Interviewer: The target is an HTH cro/C1-type domain-containing protein: MTLATRLKERRKELKMTQVTLAELTGVSQQAINRIESGVISRPRYLLEISVALDCDPNWLLHGSQNDKKA

The starting antibody Fv, numbered sequentially along each chain: VH: QVQLQESGPGLVKPSQTLSLTCTVSAYPDDEYEIWNWIRQHPGKGLEWIGYIVGEKFTAYNPSLKSRVTISRDTSKNQFSLKLSSVTAADTAVYYCARYDVDYLRESWGQGTTLTVSS VL: DIQMTQSPSSLSASVGDRVTITCRASQNVKNSLAWYQQKPGKVPKPLIYSGSTLQSGVPSRFSGSGSGTDFTLTISSLQPEDVATYFCHQYFRARYTFGAGTKLELK

Predicted starting complex, target first:
């Protein structure tokens, strides 16, 4: 499961559109779509997105895997 | 290693605004850092106050939200807590803490005691 | 609000014992669960993030397991310096919440 999939599923769990997420974060809808399509793997505004989605940004990035860089 | 240091008045009268500053001295910020304020009442557990990400995005404990402002001074590696209309119930040790999302690292300040007393 | 129910509230154990402390979240917190150690008069010290990821400098006798709602902190062989209060902490959703703590004492 990827960042793209986790972000999309969390957004849908909250019944939130890409447009609404874009408005809450100041990120364009196109940028949200590029993240959800897998084009962007390290979003510049990940933390702001995590605030709007009310979830842990580390979980968004890595899921339940404990794969951290030393 | 990131080091954090709280500074503030120590003693505040009821109805005043508490103002605390956290100075980060070991490393500059990076993009994936969460800057928290947490407090611990005497003999009690931990209570999350809120955090700031980036320059202006905040989340606050709903029970405190009407009284809390967290802000950041990007030019000084500092972030601040303002808590308005304090009462004796706000007496606690106040901690700032940095969480590095990528590396799963958290650094806490040493804490600063705030006493609210007439 | 995600309630964190921690048990036991206190326990006594001997040096060398295996110690197990549990934490239950009222809602699914994925793996966003941390464990902290706090000694009297000291700041809380993070031990574990993401349910099971040991922080740098934490002795390998500490381990964490679980996901979703049920989490466990284990000390495989208790040492005298492990006497402290232990807290779990969910950081999946704001408002972040903490367990009430488990006070660990030596027999």
């Amino acid at each position: 499961m990827t960042l793209a999939t986790r972000l999309k599923e969390r957004r849908k769990e909250l019944k939130m559109t890409q447009v609404t997420l874009a408005e809450l974060t100041g990120v364009s809808q196109q940028a949200i779509n590029r993240i959800e399509s897998g084009v962007i793997s390290r979003p510049r505004y990940l933390l702001e997105i995590s605030v709007a989605l009310d979830c842990d940004p580390n979980w968004l990035l890595h899921g339940s895997q404990n794969d951290k860089k030393a | 290693q990131v080091q954090l240091q709280e500074s503030g008045p120590g003693l505040v009268k009821p109805s005043q605004t508490l103002s605390l500053t956290c100075t980060v001295s070991a490393y500059p910020d990076d993009e994936y850092e969460i800057w928290n304020w947490i407090r611990q009442h005497p003999g009690k557990g931990l209570e999350w106050i809120g955090y700031i990400v980036g320059e202006k995005f905040t989340a606050y404990n709903p029970s405190l939200k009407s009284r809390v402002t967290i802000s950041r001074d990007t030019s000084k590696n500092q972030f601040s807590l303002k808590l308005s209309s304090v009462t004796a119930a706000d007496t606690a040790v106040y901690y700032c803490a940095r969480y590095d999302v990528d590396y799963l690292r958290e650094s806490w300040g040493q804490g600063t005691t705030l006493t609210v007393s007439s | 609000d995600i309630q964190m129910t921690q048990s036991p509230s206190s326990l006594s154990a001997s040096v060398g014992d295996r110690v197990t402390i549990t934490c239950r979240a009222s809602q699914n917190v994925k793996n966003s669960l941390a464990w902290y150690q706090q000694k009297p008069g000291k700041v809380p010290k993070p031990l574990i993030y993401s349910g099971s990821t040991l922080q740098s400098g934490v002795p390998s006798r500490f381990s964490g397991s679980g996901s979703g709602t049920d989490f466990t902190l284990t000390i495989s062989s208790l040492q005298p310096e492990d006497v402290a209060t232990y807290f779990c902490h969910q950081y999946f959703r704001a408002r972040y919440t903490f367990g009430a703590g488990t006070k660990l004492e030596l027999k």

Designer: All structures and effects on binding here are computed, not measured.

Interviewer: Is predicted binding lower or higher after VH E55R with VL V29I?

Designer: Much lower, so the start remains the working design. Neither position, in CDR-H2 and CDR-L1 respectively, holds a steady target contact before or after. Elsewhere, VH Y32 loses its packing against target L47, and VL F92 against target R10. The effect may be indirect; the edited residues' contacts don't explain it.

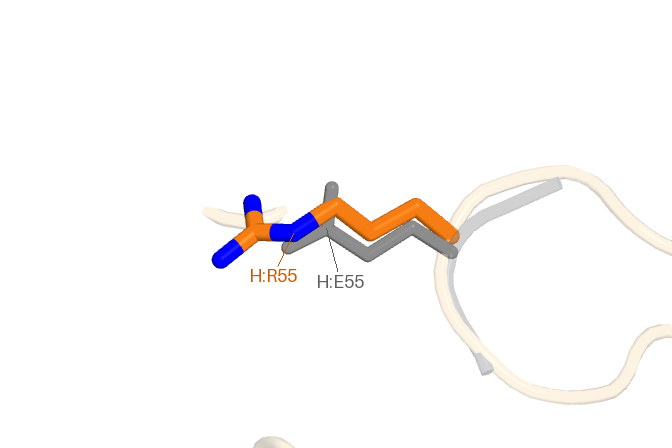
VH E55R has no target residue near enough to draw; close-ups show old side chains gray, new ones orange and target residues blue. In every panel, a dashed line is a polar contact in that particular model; the discussion ignores those that don't recur across predictions.

Interviewer: Is the VH E31Y/VL S50Q candidate a tighter or looser binder in the model?

Designer: Looser, and it is dropped. In CDR-H1, VH E31 grazes target L47, and tyrosine only grazes R44 and L47. In CDR-L2, glutamine turns a faint contact with target N58 into a hydrogen bond. That bond evidently isn't enough, and either edit could carry the cost.

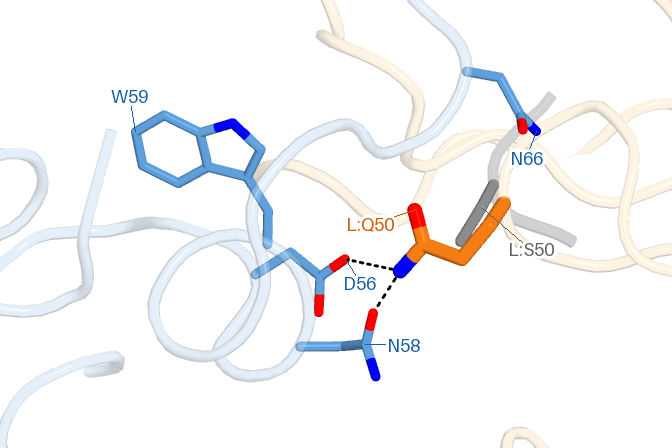
VL S50Q with target D56, N58, W59 and N66.

Interviewer: Does VH G54A/VL Y91W lose or gain predicted affinity?

Designer: It loses heavily and is set aside. VH G54 has no steady target contact, while VL Y91, in CDR-L3, rests against target D56. The candidate has no reliable pose, so its contacts can't be read. Tryptophan might crowd the site, or CDR-H2 might need glycine's flexibility.

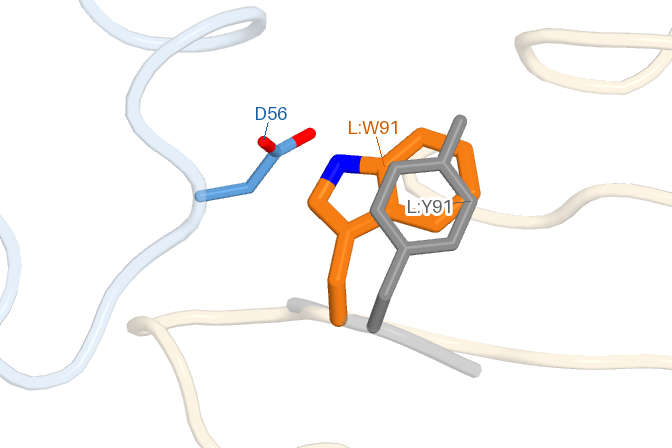
VL Y91W overlaid on the earlier design's pose, with target D56.

Interviewer: Is computed binding lower or higher with VH D102E/VL T53N?

Designer: Lower, so we keep the start. At VH 102, in CDR-H3, the longer acid retains the salt bridge to target R42 and adds a backbone hydrogen bond to H62. VL 53 goes from no steady contact to brushing target K68. However, VH Y32 again loses target L47, which may outweigh those additions.

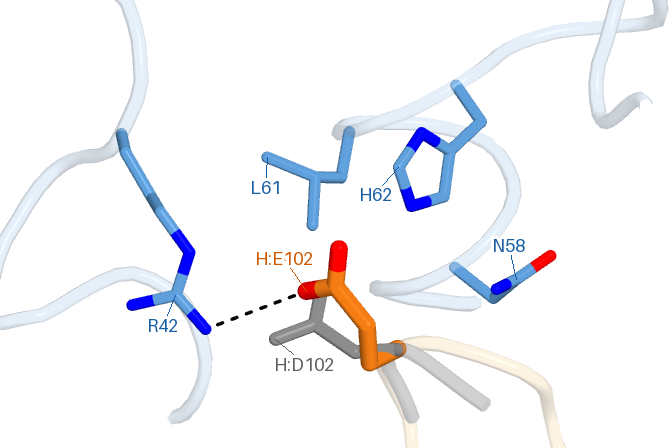
VH D102E with target R42, N58, L61 and H62.

Interviewer: Should we expect VH Y32T/VL A94L to bind more tightly or loosely?

Designer: Far more loosely; neither edit stays. VH Y32 lies against target R42, L46, L47 and L61 and hydrogen bonds to the P43 backbone. Threonine merely skims L47. Leucine at VL 94 keeps the backbone hydrogen bond to target D54 and adds packing on V51 and D54, while VL F92 loses target R10. I suspect the missing ring, which spans a hydrophobic patch too broad for threonine.

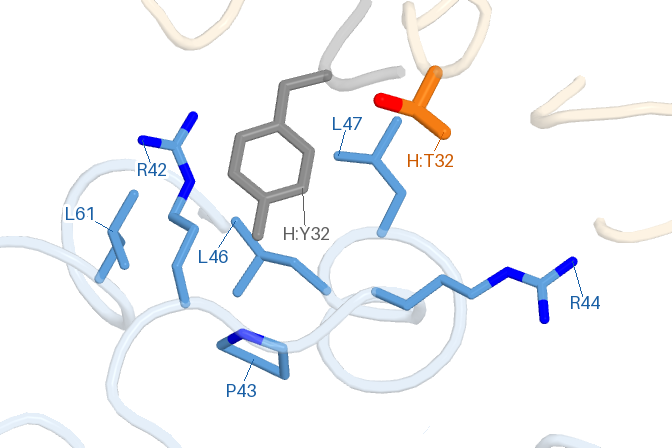
VH Y32T with target R42, P43, R44, L46, L47 and L61.

Interviewer: Does the model give VH Y32E/VL F92Q a loss or a gain in affinity?

Designer: A large loss, with no dependable pose, so it is discarded. Besides the tyrosine, this removes VL F92, which packs against target R10, C55 and W59 and makes a backbone-to-backbone hydrogen bond with D56. Polar side chains probably replace that aromatic packing poorly, though I can't divide the blame.

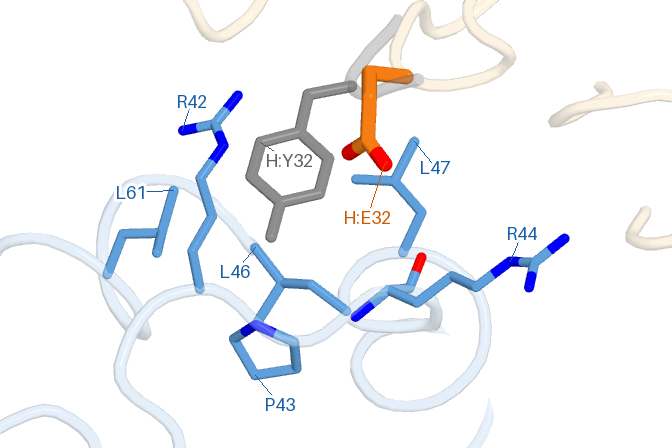
VH Y32E overlaid on the earlier design's pose, with target R42, P43, R44, L46, L47 and L61.

Interviewer: Does VH E33V/VL K30R lower or raise predicted binding?

Designer: It raises it, and this becomes the working design. VH 33 only grazes target L47 with either residue, and arginine at VL 30 lies against target W59 as lysine does. The contacts shift elsewhere: VH V53 gains target E48, VH F57 gains L24, and VL A94 gains packing on D54. VH I34 loses target P57, and VL F92 loses R10 and C55. Removing a charge near a leucine may help, as may arginine's flat cationic group beside tryptophan, but neither edit is isolated.

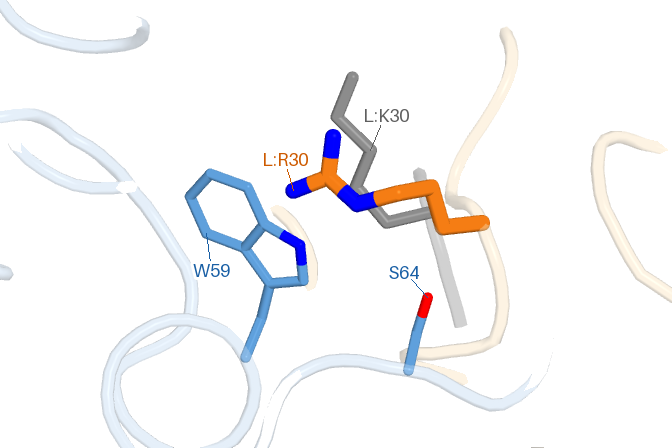
VL K30R with target W59 and S64.

Interviewer: Against that working design, is VL N31D/R95V modelled as tighter or looser?

Designer: Tighter, so both edits join the working design. In CDR-L1, asparagine barely reaches target S64 and Q65, whereas aspartate packs on S64 and hydrogen bonds to the Q65 backbone. VL 95, in CDR-L3, stays marginal to target D54. The firmer polar contact could help, but so could removing the arginine, for reasons its contacts don't show.

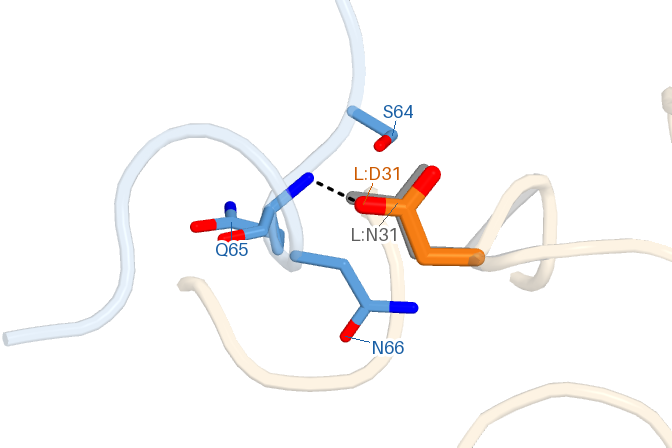
VL N31D with target S64, Q65 and N66.

Interviewer: Is VH Y32E/F57T predicted to lose or gain affinity?

Designer: To lose a great deal, and it goes no further. The tyrosine's packing and hydrogen bond are at stake again, along with the CDR-H2 phenylalanine that covers target L24, T25 and E48. No trustworthy pose emerges. Every candidate replacing VH Y32 so far fares badly, which implicates it, although each carries a second edit.

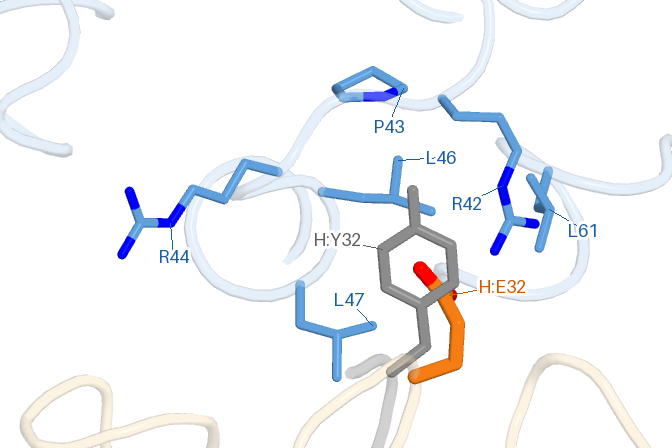
VH Y32E superimposed on the earlier design's pose, with target R42, P43, R44, L46, L47 and L61.

Interviewer: Is modelled binding lower or higher after VH F57L/VL S50T?

Designer: Neither; it is essentially the same, so the working design stands. Leucine gives up target L24 and T25, keeps E48 and picks up V51, while VH V53 loses E48. VL S50 now packs on target Q65, whereas threonine just brushes N58. A smaller hydrophobe at VH 57 seems to find adequate alternative packing on these helices.

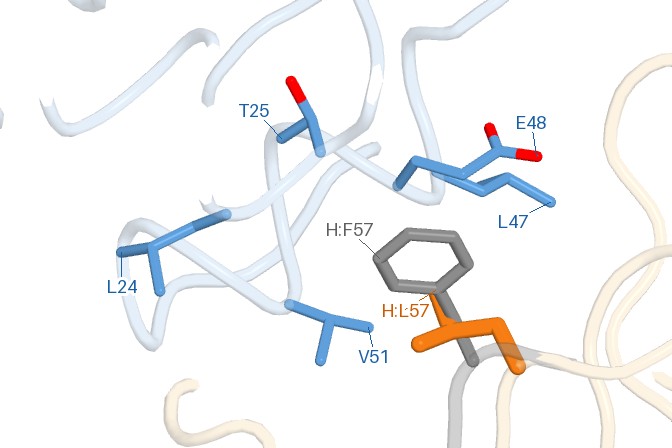
VH F57L with target L24, T25, L47, E48 and V51.

Interviewer: And VL S50A/Y91V, tighter or looser in the prediction?

Designer: It about matches the working design and isn't adopted. Packing on target Q65 and D56, respectively, fades to slight contact. VH D102 gains a backbone hydrogen bond to target H62, and VH V101 loses N58. The ring at VL 91 therefore looks dispensable; that position may tolerate shrinking better than growing.

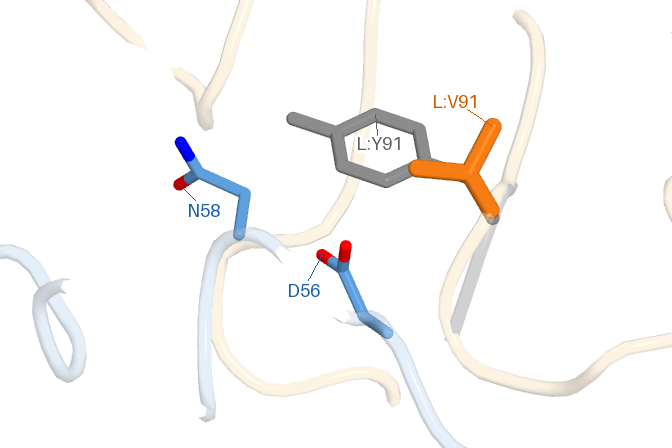
VL Y91V with target D56 and N58.

Interviewer: Does VH E31K/VL R30L lose or gain computed affinity?

Designer: It loses, and is dropped. In the working design, VH E31 forms a salt bridge with target R42. Lysine brings a like charge and holds no steady contact. Leucine at VL 30 hardly reaches target W59, where arginine packs. Either loss could account for the result.

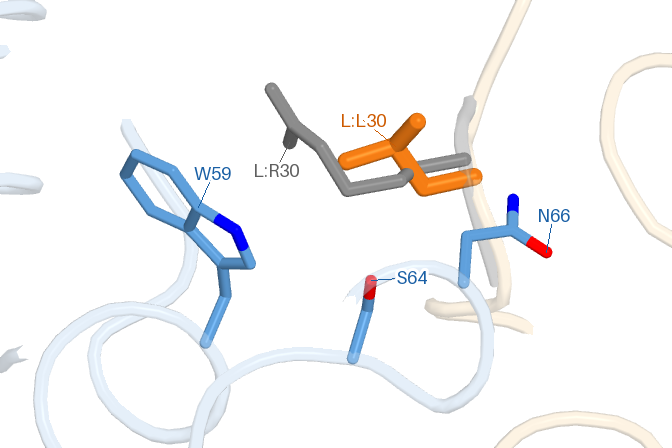
VL R30L with target W59, S64 and N66.

Interviewer: Is predicted binding lower or higher with VH D102E/VL D31N?

Designer: About the same, so nothing is carried forward. Glutamate retains the salt bridge to target R42. Asparagine still packs on target S64 and hydrogen bonds to its backbone instead of Q65's. Unless the edits offset each other, either acid serves at VH 102, and VL 31 needs no charge.

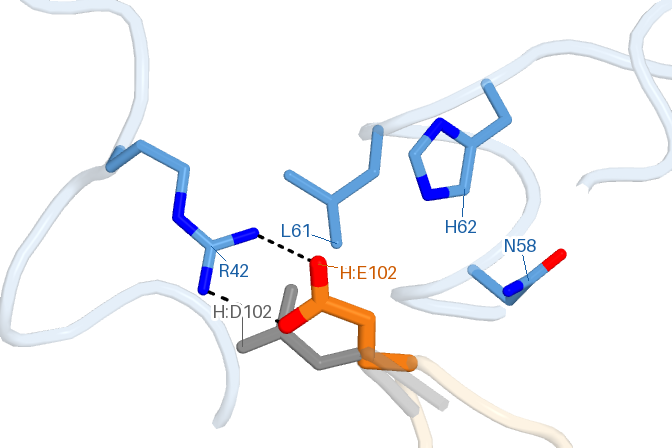
VH D102E beside target R42, N58, L61 and H62.

Interviewer: Is VH E31S/VL D31F expected to be tighter or looser?

Designer: Neither, and the working design stays. Serine gives up the salt bridge to target R42, only skimming R44 and L47. Phenylalanine trades the hydrogen bond to target Q65 for packing on S64 and N66. VL R30 loses target W59, while VH D102 and VH L104 gain contacts with H62. Those gains may compensate, but neither that salt bridge nor the W59 contact looks indispensable.

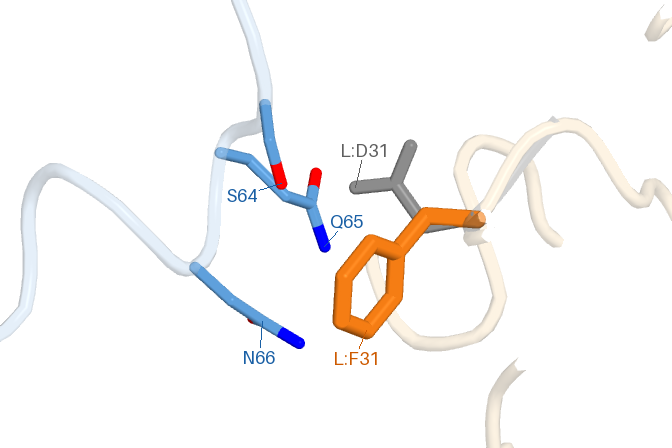
VL D31F with target S64, Q65 and N66.

Interviewer: Does VH Y99H/D102T lose or gain affinity in the model?

Designer: It roughly breaks even and isn't kept. Both edits sit in CDR-H3. Histidine hydrogen bonds to target N58, which tyrosine scarcely contacts. Threonine replaces the salt bridge to target R42 with a hydrogen bond and adds a backbone one to H62. A neutral polar partner may suffice for R42, at least with VH E31 present.

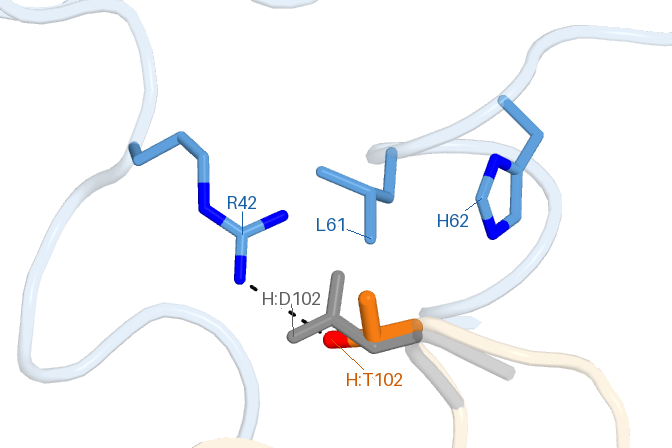
VH D102T with target R42, L61 and H62.

Interviewer: Does VH V101L/L104E lower or raise computed binding?

Designer: It leaves it essentially unchanged, so the working design holds. Leucine at VH 101 keeps target P57 and N58 and exchanges L47 for L61, while VH I34 picks up L47. Glutamate at VH 104 gives up packing on target N58 and only brushes H62. The hydrophobic patch stays covered, which may be why little changes.

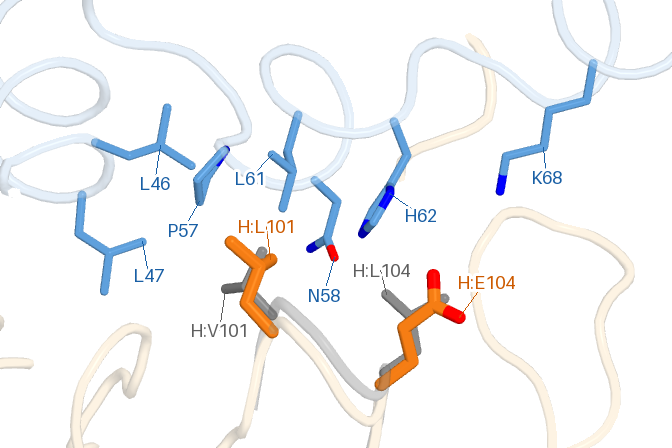
VH V101L/L104E with target L46, L47, P57, N58, L61, H62 and K68.

Interviewer: Is VH Y51V/VL S52H a tighter or looser predicted binder?

Designer: Looser, so it is set aside. The CDR-H2 tyrosine packs against target V51, but valine makes no steady contact. In CDR-L2, histidine turns a slight contact with target Q65 into a hydrogen bond. VH V53 and VH F57 take up target V51, VH I34 regains P57, and VH V101 loses L47. That rearrangement may not replace the ring's packing, though the histidine could also contribute.

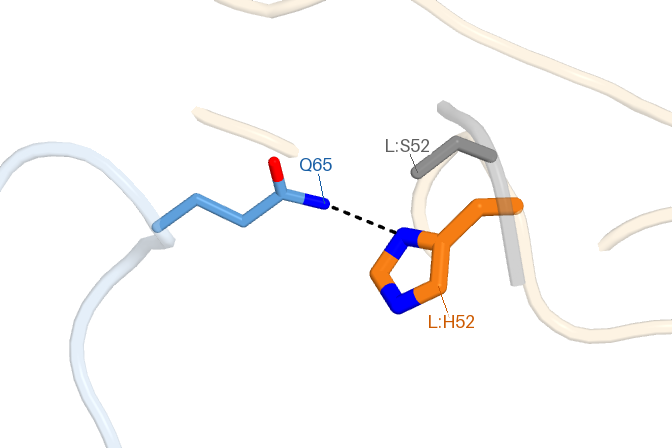
VL S52H with target Q65.

Interviewer: Which design comes out best overall?

Designer: The one carrying VH E33V and VL K30R/N31D/R95V. Its predicted binding is far better than the start's, and its modelled interface is confident.

Its sequences: VH: QVQLQESGPGLVKPSQTLSLTCTVSAYPDDEYVIWNWIRQHPGKGLEWIGYIVGEKFTAYNPSLKSRVTISRDTSKNQFSLKLSSVTAADTAVYYCARYDVDYLRESWGQGTTLTVSS VL: DIQMTQSPSSLSASVGDRVTITCRASQNVRDSLAWYQQKPGKVPKPLIYSGSTLQSGVPSRFSGSGSGTDFTLTISSLQPEDVATYFCHQYFRAVYTFGAGTKLELK

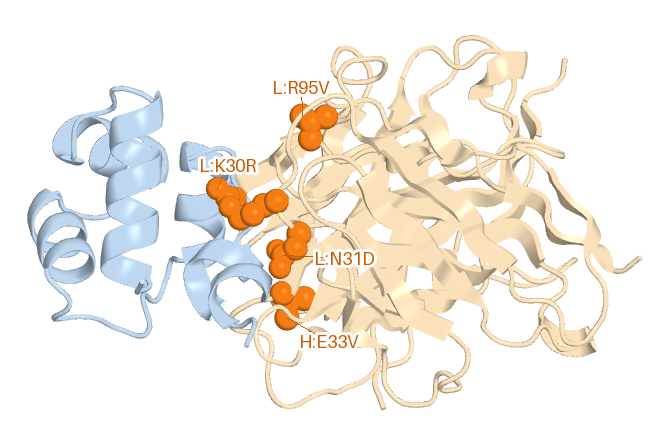
The whole final complex, with the target pale blue, the binder pale orange and side chains that differ from the start as orange spheres.

Interviewer: What does this target want from a binder?

Designer: Bearing in mind that all edits come in pairs, the predictions favor tyrosine at VH 32, covering target R42, L46, L47 and L61 and bonding to the P43 backbone. Around it, they favor hydrophobic packing on the target's helices: a ring at VH 51, valine at VH 53, phenylalanine or leucine at VH 57, and valine or leucine at VH 101. Target R42 suits acids at VH 31 and VH 102, though either can give way to a small polar residue.

VL F92 and VL A94 hold the target's D54–D56 loop through backbone hydrogen bonds, with VL S32 also bonding to D56. The best design has arginine at VL 30 against target W59 and valines at VH 33 and VL 95, while VL 31 accepts varied side chains.

The predictions argue against stripping the rings from VH 32 or VH 51 and, more tentatively, against lysine at VH 31 or tryptophan at VL 91. An extra hydrogen bond to target N58, H62 or Q65 is no guarantee of better predicted binding.